Researcher: The target is RNA polymerase subunit sigma from Deinococcus, possibly one domain of it: MTSNVMISADSDAALLRTLAGSRMGGASLPTADELGQCVRPFLPVLFALADRAGVADREAAVFAMLDEVQHWCHCWESTGLPARAWVVGMAQKRLRQYQLSNQH

The starting minibinder is: MSRAEVLREMLREFGEEFRRRYPGDKGSKILAEVVRSEEFRSFFRELIRRNRGKSMEELKEKLRDIGFDLEWYLEEVARAEA

Structure prediction before any mutation:
């Protein structure tokens, strides 16, 4: 795990800026490897959120959380929230929707 | 293989590693570390200071509009202190 990235607020912000730039940066979407690099430092907290919620398919729940993060990351900076707080908030928002839809 | 399929496989691999490293409910330790971090504590202190006079419900709604679940945060802080 790249857990050393998780201890720096500046690193989290840089990852979100990179993800937001990738999302808005022209005709091509990021490769799976590029996306993985940007999101991997957040995976421990996302899996912990899914575990806390008791979802049956944790990987599917985390996939949905990442979809929410990717969809809205270009809006993050204007919120004034710290990057990790924003990611957790987006993940929790999607997790609640996921559970209400009875996702498997 | 599509981007979605590659991402799902990465998550499956990470999920297996996560379960080995954090069996049972050991993942709650990660959440405790997150809500006790200086990033979250500093954010929360500043939030309360800037929003004196607002009811808790007003604050929850304001934060929800910009993407933060205050209710979840307070619940996790309580769990970390237990």
């Amino acid at each position: 795990m790249t857990s050393n990235v998780m201890i720096s607020a500046d690193s989290d912000a840089a990852l979100l800026r990179t993800l937001a730039g990738s999302r808005m940066g022209g005709a091509s979407l990021p490769t799976a490897d590029e996306l993985g690099q940007c999101v991997r430092p957040f995976l421990p907290v996302l899996f912990a959120l899914a575990d806390r919620a008791g979802v049956a398919d944790r990987e599917a729940a985390v996939f949905a959380m990442l979809d929410e993060v990717q969809h809205w990351c270009h809006c993050w900076e204007s919120t004034g929230l710290p990057a990790r707080a924003w990611v957790v908030g987006m993940a929790q928002k999607r997790l609640r929707q996921y559970q209400l839809s009875n996702q498997h | 293989m599509s981007r979605a399929e590659v991402l799902r496989e990465m998550l499956r691999e990470f999920g297996e590693e996560f379960r080995r490293r954090y069996p049972g409910d050991k993942g709650s330790k990660i959440l405790a570390e997150v809500v006790r971090s200086e990033e979250f504590r500093s954010f929360f202190r500043e939030l309360i200071r800037r929003n004196r006079g607002k009811s808790m419900e007003e604050l929850k709604e304001k934060l929800r509009d910009i993407g933060f679940d205050l209710e979840w945060y307070l619940e996790e802080v309580a769990r970390a202190e237990a």

Modeller: All structures and binding outcomes here are computed, not measured.

Researcher: The first binder mutant has L to I at position 11 and G to Y at position 67. In helix 1, L11 nestles among target L43, F47, E59, V62, F63 and L66, while loop residue G67 only grazes the target. Upgrade or downgrade?

Modeller: A large predicted downgrade. I11 loses target L43, and Y67 finds no stable partner. Either replacement could be responsible, and the starting design remains the parent sequence.

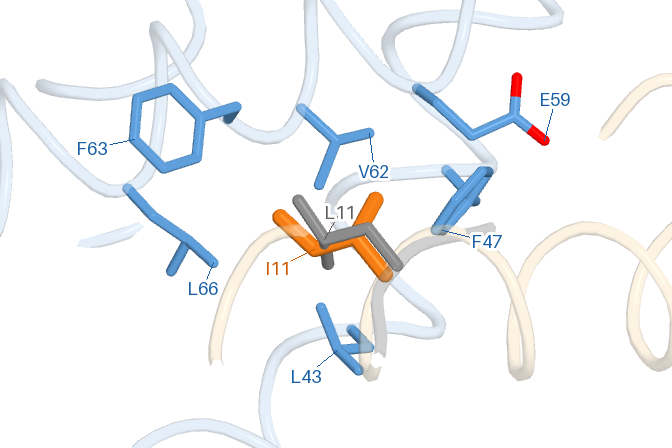
L to I at position 11 near target L43, F47 and F63, with the old side chain gray, the new one orange and target residues blue. These views use one predicted model apiece and draw its polar contacts as dashes; the text counts only contacts that most of the models share.

Researcher: Binder R79, in helix 5, lies against target R52 despite their like charges. Does R to D at position 79 gain affinity?

Modeller: No, predicted affinity falls. Aspartate offers the opposite charge but hardly reaches R52, so arginine's long side chain probably supplies packing that outweighs the repulsion.

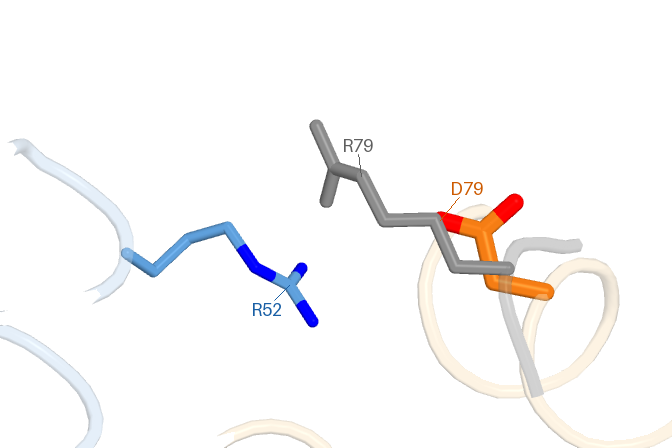
R to D at position 79, beside target R52.

Researcher: Summarise the effect of F to V at position 14 with G to D at position 15. Binder F14 rests on target L43, P44 and F47, and G15 skims target F47 and E59.

Modeller: Essentially unaltered binding is predicted. V14 loses target P44. D15 meets target F47 and forms a salt bridge with R58, but sits near the negative E59. Gains and losses may cancel, and neither replacement is kept.

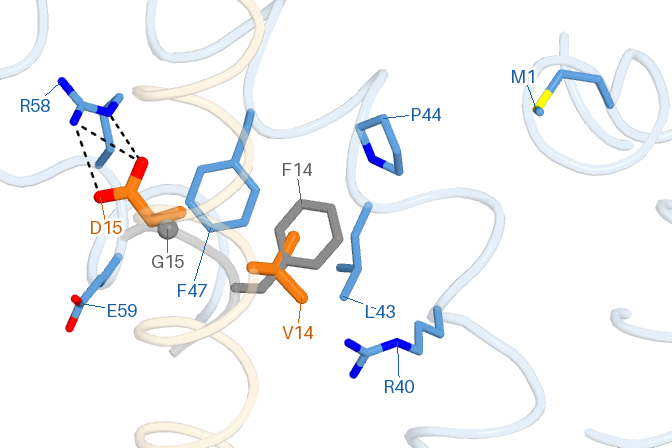
F to V at position 14 and G to D at position 15, near target P44, F47, R58 and E59.

Researcher: Binder loop residue F68 contacts target L81 and A85. Is F to M at position 68 a step up or down?

Modeller: A long step down in predicted binding. Methionine keeps target L81 but trades A85 for G89. A rigid aromatic ring probably fills this nonpolar patch better than a flexible chain.

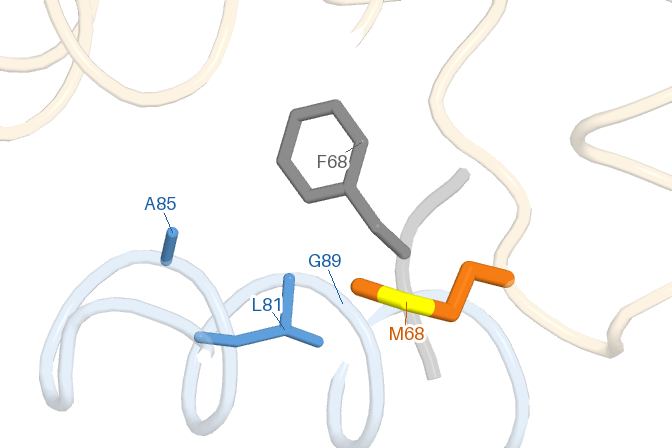
F to M at position 68, with target L81, A85 and G89.

Researcher: Does F to A at position 14 raise affinity? It removes the binder ring lying on target L43, P44 and F47.

Modeller: Yes, predicted affinity improves, and this becomes the parent sequence. A14 keeps only target F47, while binder R3 gains target L29 and binder L7 gains target A32. Less bulk may let helix 1 settle differently. Valine brings no such benefit, but it is larger and comes with a second replacement.

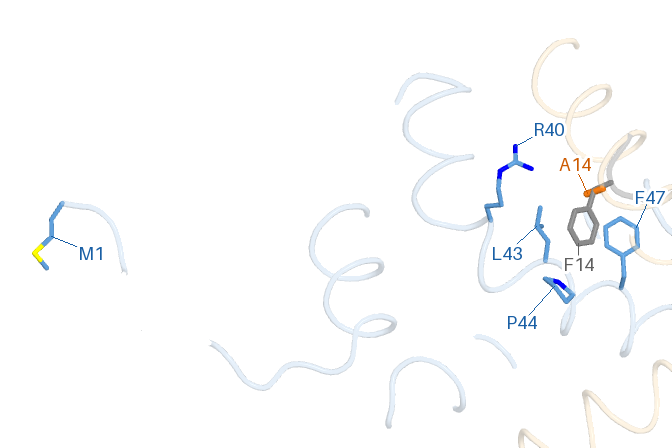
F to A at position 14, with target L43, P44 and F47.

Researcher: What follows from L to I at position 31 with G to H at position 67? In helix 2, L31 touches target A48, L49 and R52, while G67 brushes the target around M90.

Modeller: Enhanced binding is predicted, so both join A14 in the parent sequence. I31 keeps the same partners, and H67 now leans on target M90. That added contact may help, though neither replacement is tested alone.

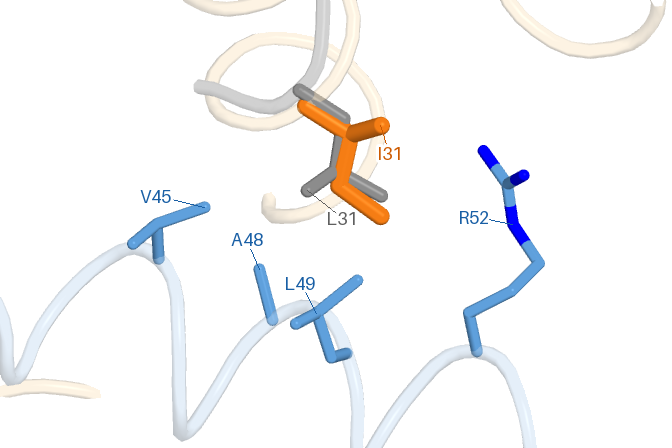
L to I at position 31, with target A48, L49 and R52.

Researcher: Next come L to I at position 11 and L to Y at position 63. L11 occupies the patch around target L43 and F63, and L63, in helix 4, has no consistent target contact. Upgrade or downgrade?

Modeller: A large downgrade, as modelled. I11 again loses target L43, Y63 finds no partner, and binder R3 loses target L29 and Q70. Helix 1 may shift, but the cause could be either replacement.

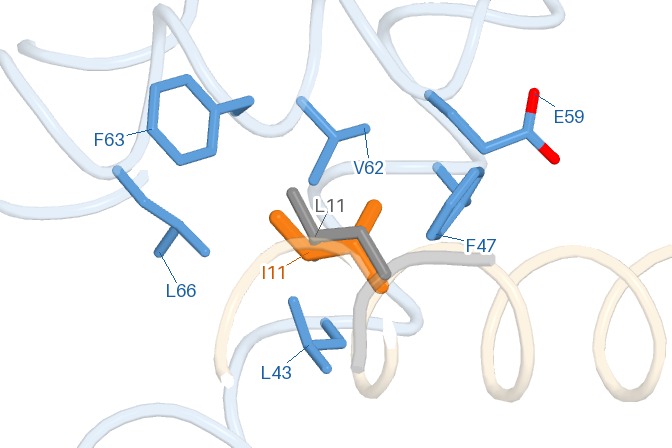
L to I at position 11, among target L43, F47, V62, F63 and L66.

Researcher: Is affinity gained with I to L at position 30 and V to A at position 34? In helix 2, I30 covers target P44, V45 and A48, and V34 meets target V45 and R84.

Modeller: No, computed affinity drops sharply. L30 keeps its partners, but A34 scarcely reaches the target, and binder F40, F68 and W72 each lose some packing. A gap left by alanine is plausible, although leucine may contribute.

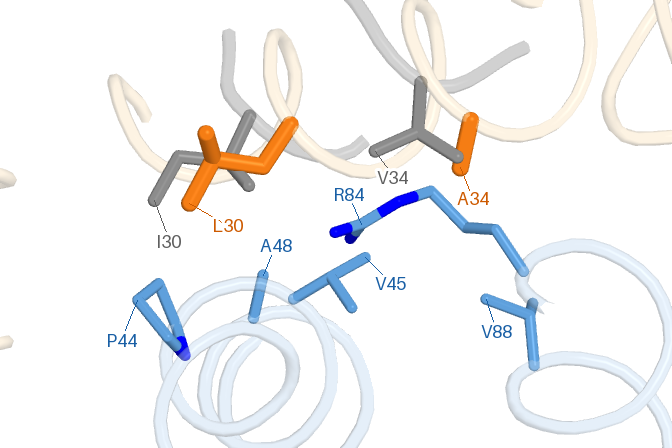
I to L at position 30 and V to A at position 34, near target P44, V45, A48 and R84.

Researcher: Binder S28, in helix 2, hydrogen-bonds to target R52. Sum up S to K at position 28.

Modeller: Reduced binding is expected. Lysine makes no lasting contact, and the salt bridge from binder D69 to target R96 also goes. A small hydroxyl probably suits the neighbouring arginine better than another positive charge.

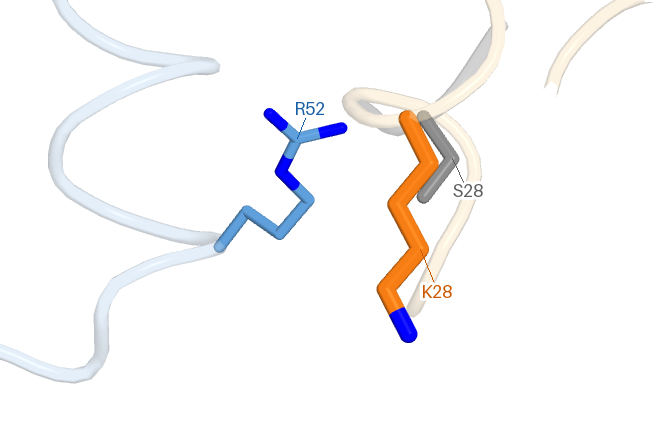
S to K at position 28, beside target R52.

Researcher: Take V to E at position 6 with L to I at position 11. V6 touches target A32, and L11 sits in the patch containing target L43. Better or worse?

Modeller: Neither; the prediction is a sideways move, and the parent sequence stays. E6 retains target A32, while I11 again misses L43. Isoleucine is therefore not always costly here, though glutamate could be compensating.

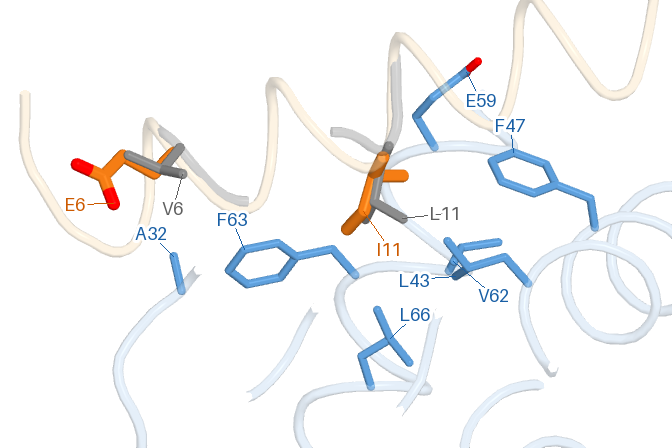
V to E at position 6 and L to I at position 11, near target A32, L43 and F63.

Researcher: Does pairing I to L at position 30 with L to Y at position 63 improve affinity? I30 lies on target P44, V45 and A48, and L63 has no regular target partner.

Modeller: No, modelled affinity decreases. L30 loses target A48, Y63 stays unengaged, and binder S28 loses its hydrogen bond to target R52. Helix 2 may sit less snugly, through either replacement or both.

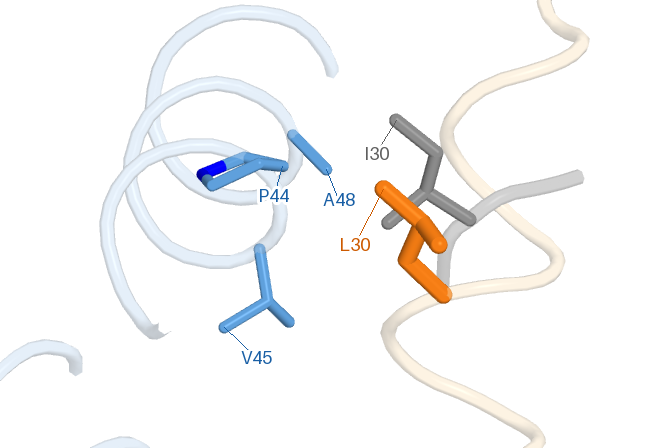
I to L at position 30, with target P44, V45 and A48.

Researcher: Binder F40, in helix 3, presses against target R84 and A85. What is the consequence of F to N at position 40?

Modeller: Weaker predicted binding. Asparagine only skims target P82 and A85. This small polar side chain probably cannot cover the surface that the ring does.

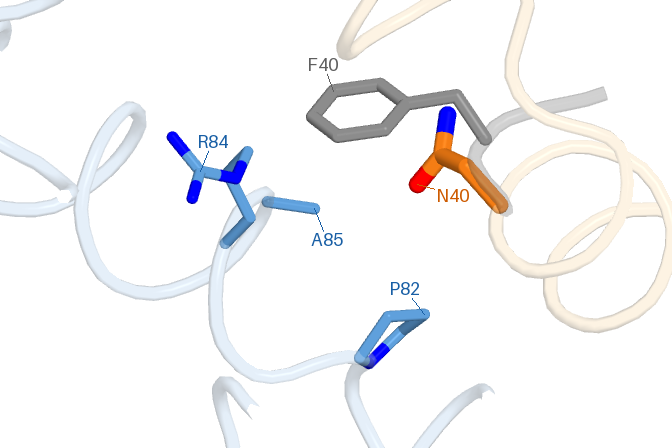
F to N at position 40, with target P82, R84 and A85.

Researcher: Consider R to D at position 3 and A to G at position 4. R3 touches target L29 and A32 and hydrogen-bonds to Q70 and the P30 backbone. A4 grazes target F63. Upgrade or downgrade?

Modeller: A predicted downgrade. D3 loses the hydrogen bonds and makes only glancing contact, while G4 still grazes F63. Aspartate probably lacks the reach, and glycine may loosen the helix, but their effects are not separated.

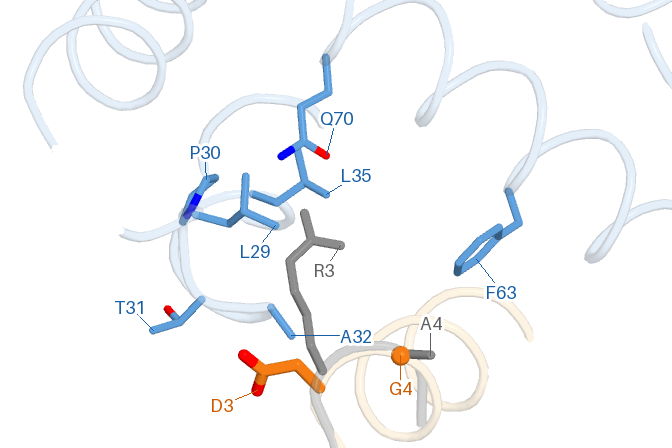
R to D at position 3 and A to G at position 4, near target L29, P30, A32, F63 and Q70.

Researcher: Binder L7 fits against target A32, L35 and F63. Does L to I at position 7 increase affinity?

Modeller: No, predicted affinity is about unchanged, and leucine stays. Isoleucine reaches the same residues, suggesting that this nonpolar site accepts either shape.

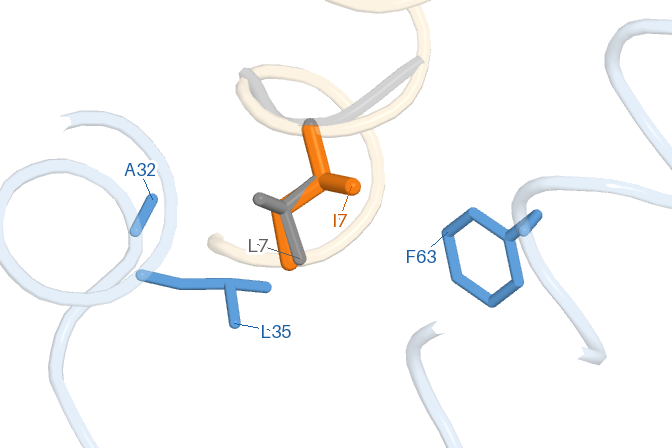
L to I at position 7, with target A32, L35 and F63.

Researcher: Binder I66, in helix 4, contacts target T79 and L81. Summarise I to F at position 66.

Modeller: Binding is predicted to weaken. F66 keeps target T79, but both it and binder F68 lose target L81. The larger ring may disturb their shared packing.

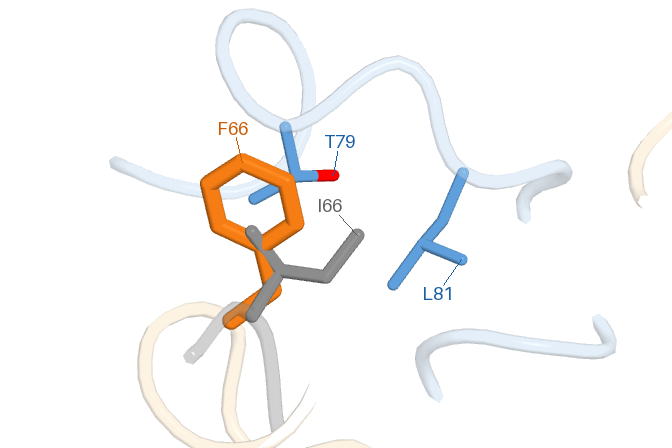
I to F at position 66, with target T79 and L81.

Researcher: Is L to I at position 63 a step up or down? The binder's leucine makes no persistent target contact.

Modeller: A steep step down in the prediction. Isoleucine makes none either, so the contacts do not explain it. An effect on the binder's own fold is possible.

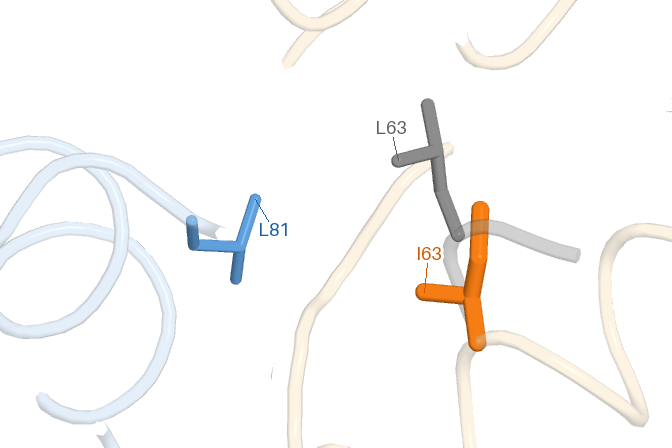
L to I at position 63, shown with target L81.

Researcher: Which design is best overall?

Modeller: The one carrying F to A at position 14, L to I at position 31 and G to H at position 67. It has a confidently modelled interface and is predicted to bind better than the start: MSRAEVLREMLREAGEEFRRRYPGDKGSKIIAEVVRSEEFRSFFRELIRRNRGKSMEELKEKLRDIHFDLEWYLEEVARAEA

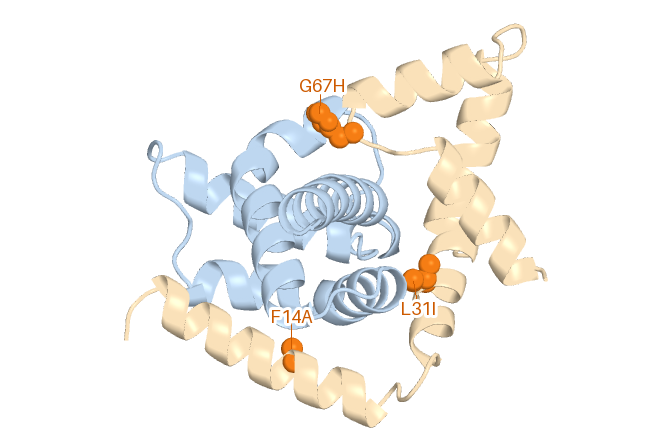
The final complex, with the target pale blue, the binder pale orange and the changed side chains as orange spheres.

Researcher: What does this target want from a binder?

Modeller: The predictions favor closely fitted nonpolar packing. On binder helix 1, that means aliphatic side chains at positions 7 and 11 against target F63, and a small alanine at 14 beside target F47. Binder I30, I31 and V34 cover the target helix around V45 and A48. Aromatic F40 and F68, with branched I66, cover the region around target L81 and A85, and binder H67 reaches target M90.

They also favor keeping the hydrogen bonds of binder R3 and S28, the long side chain of R79, and leucine at 63. They count against giving up the rings at 40 or 68, placing phenylalanine at 66 or lysine at 28, and trading packing for a complementary charge that cannot reach its partner.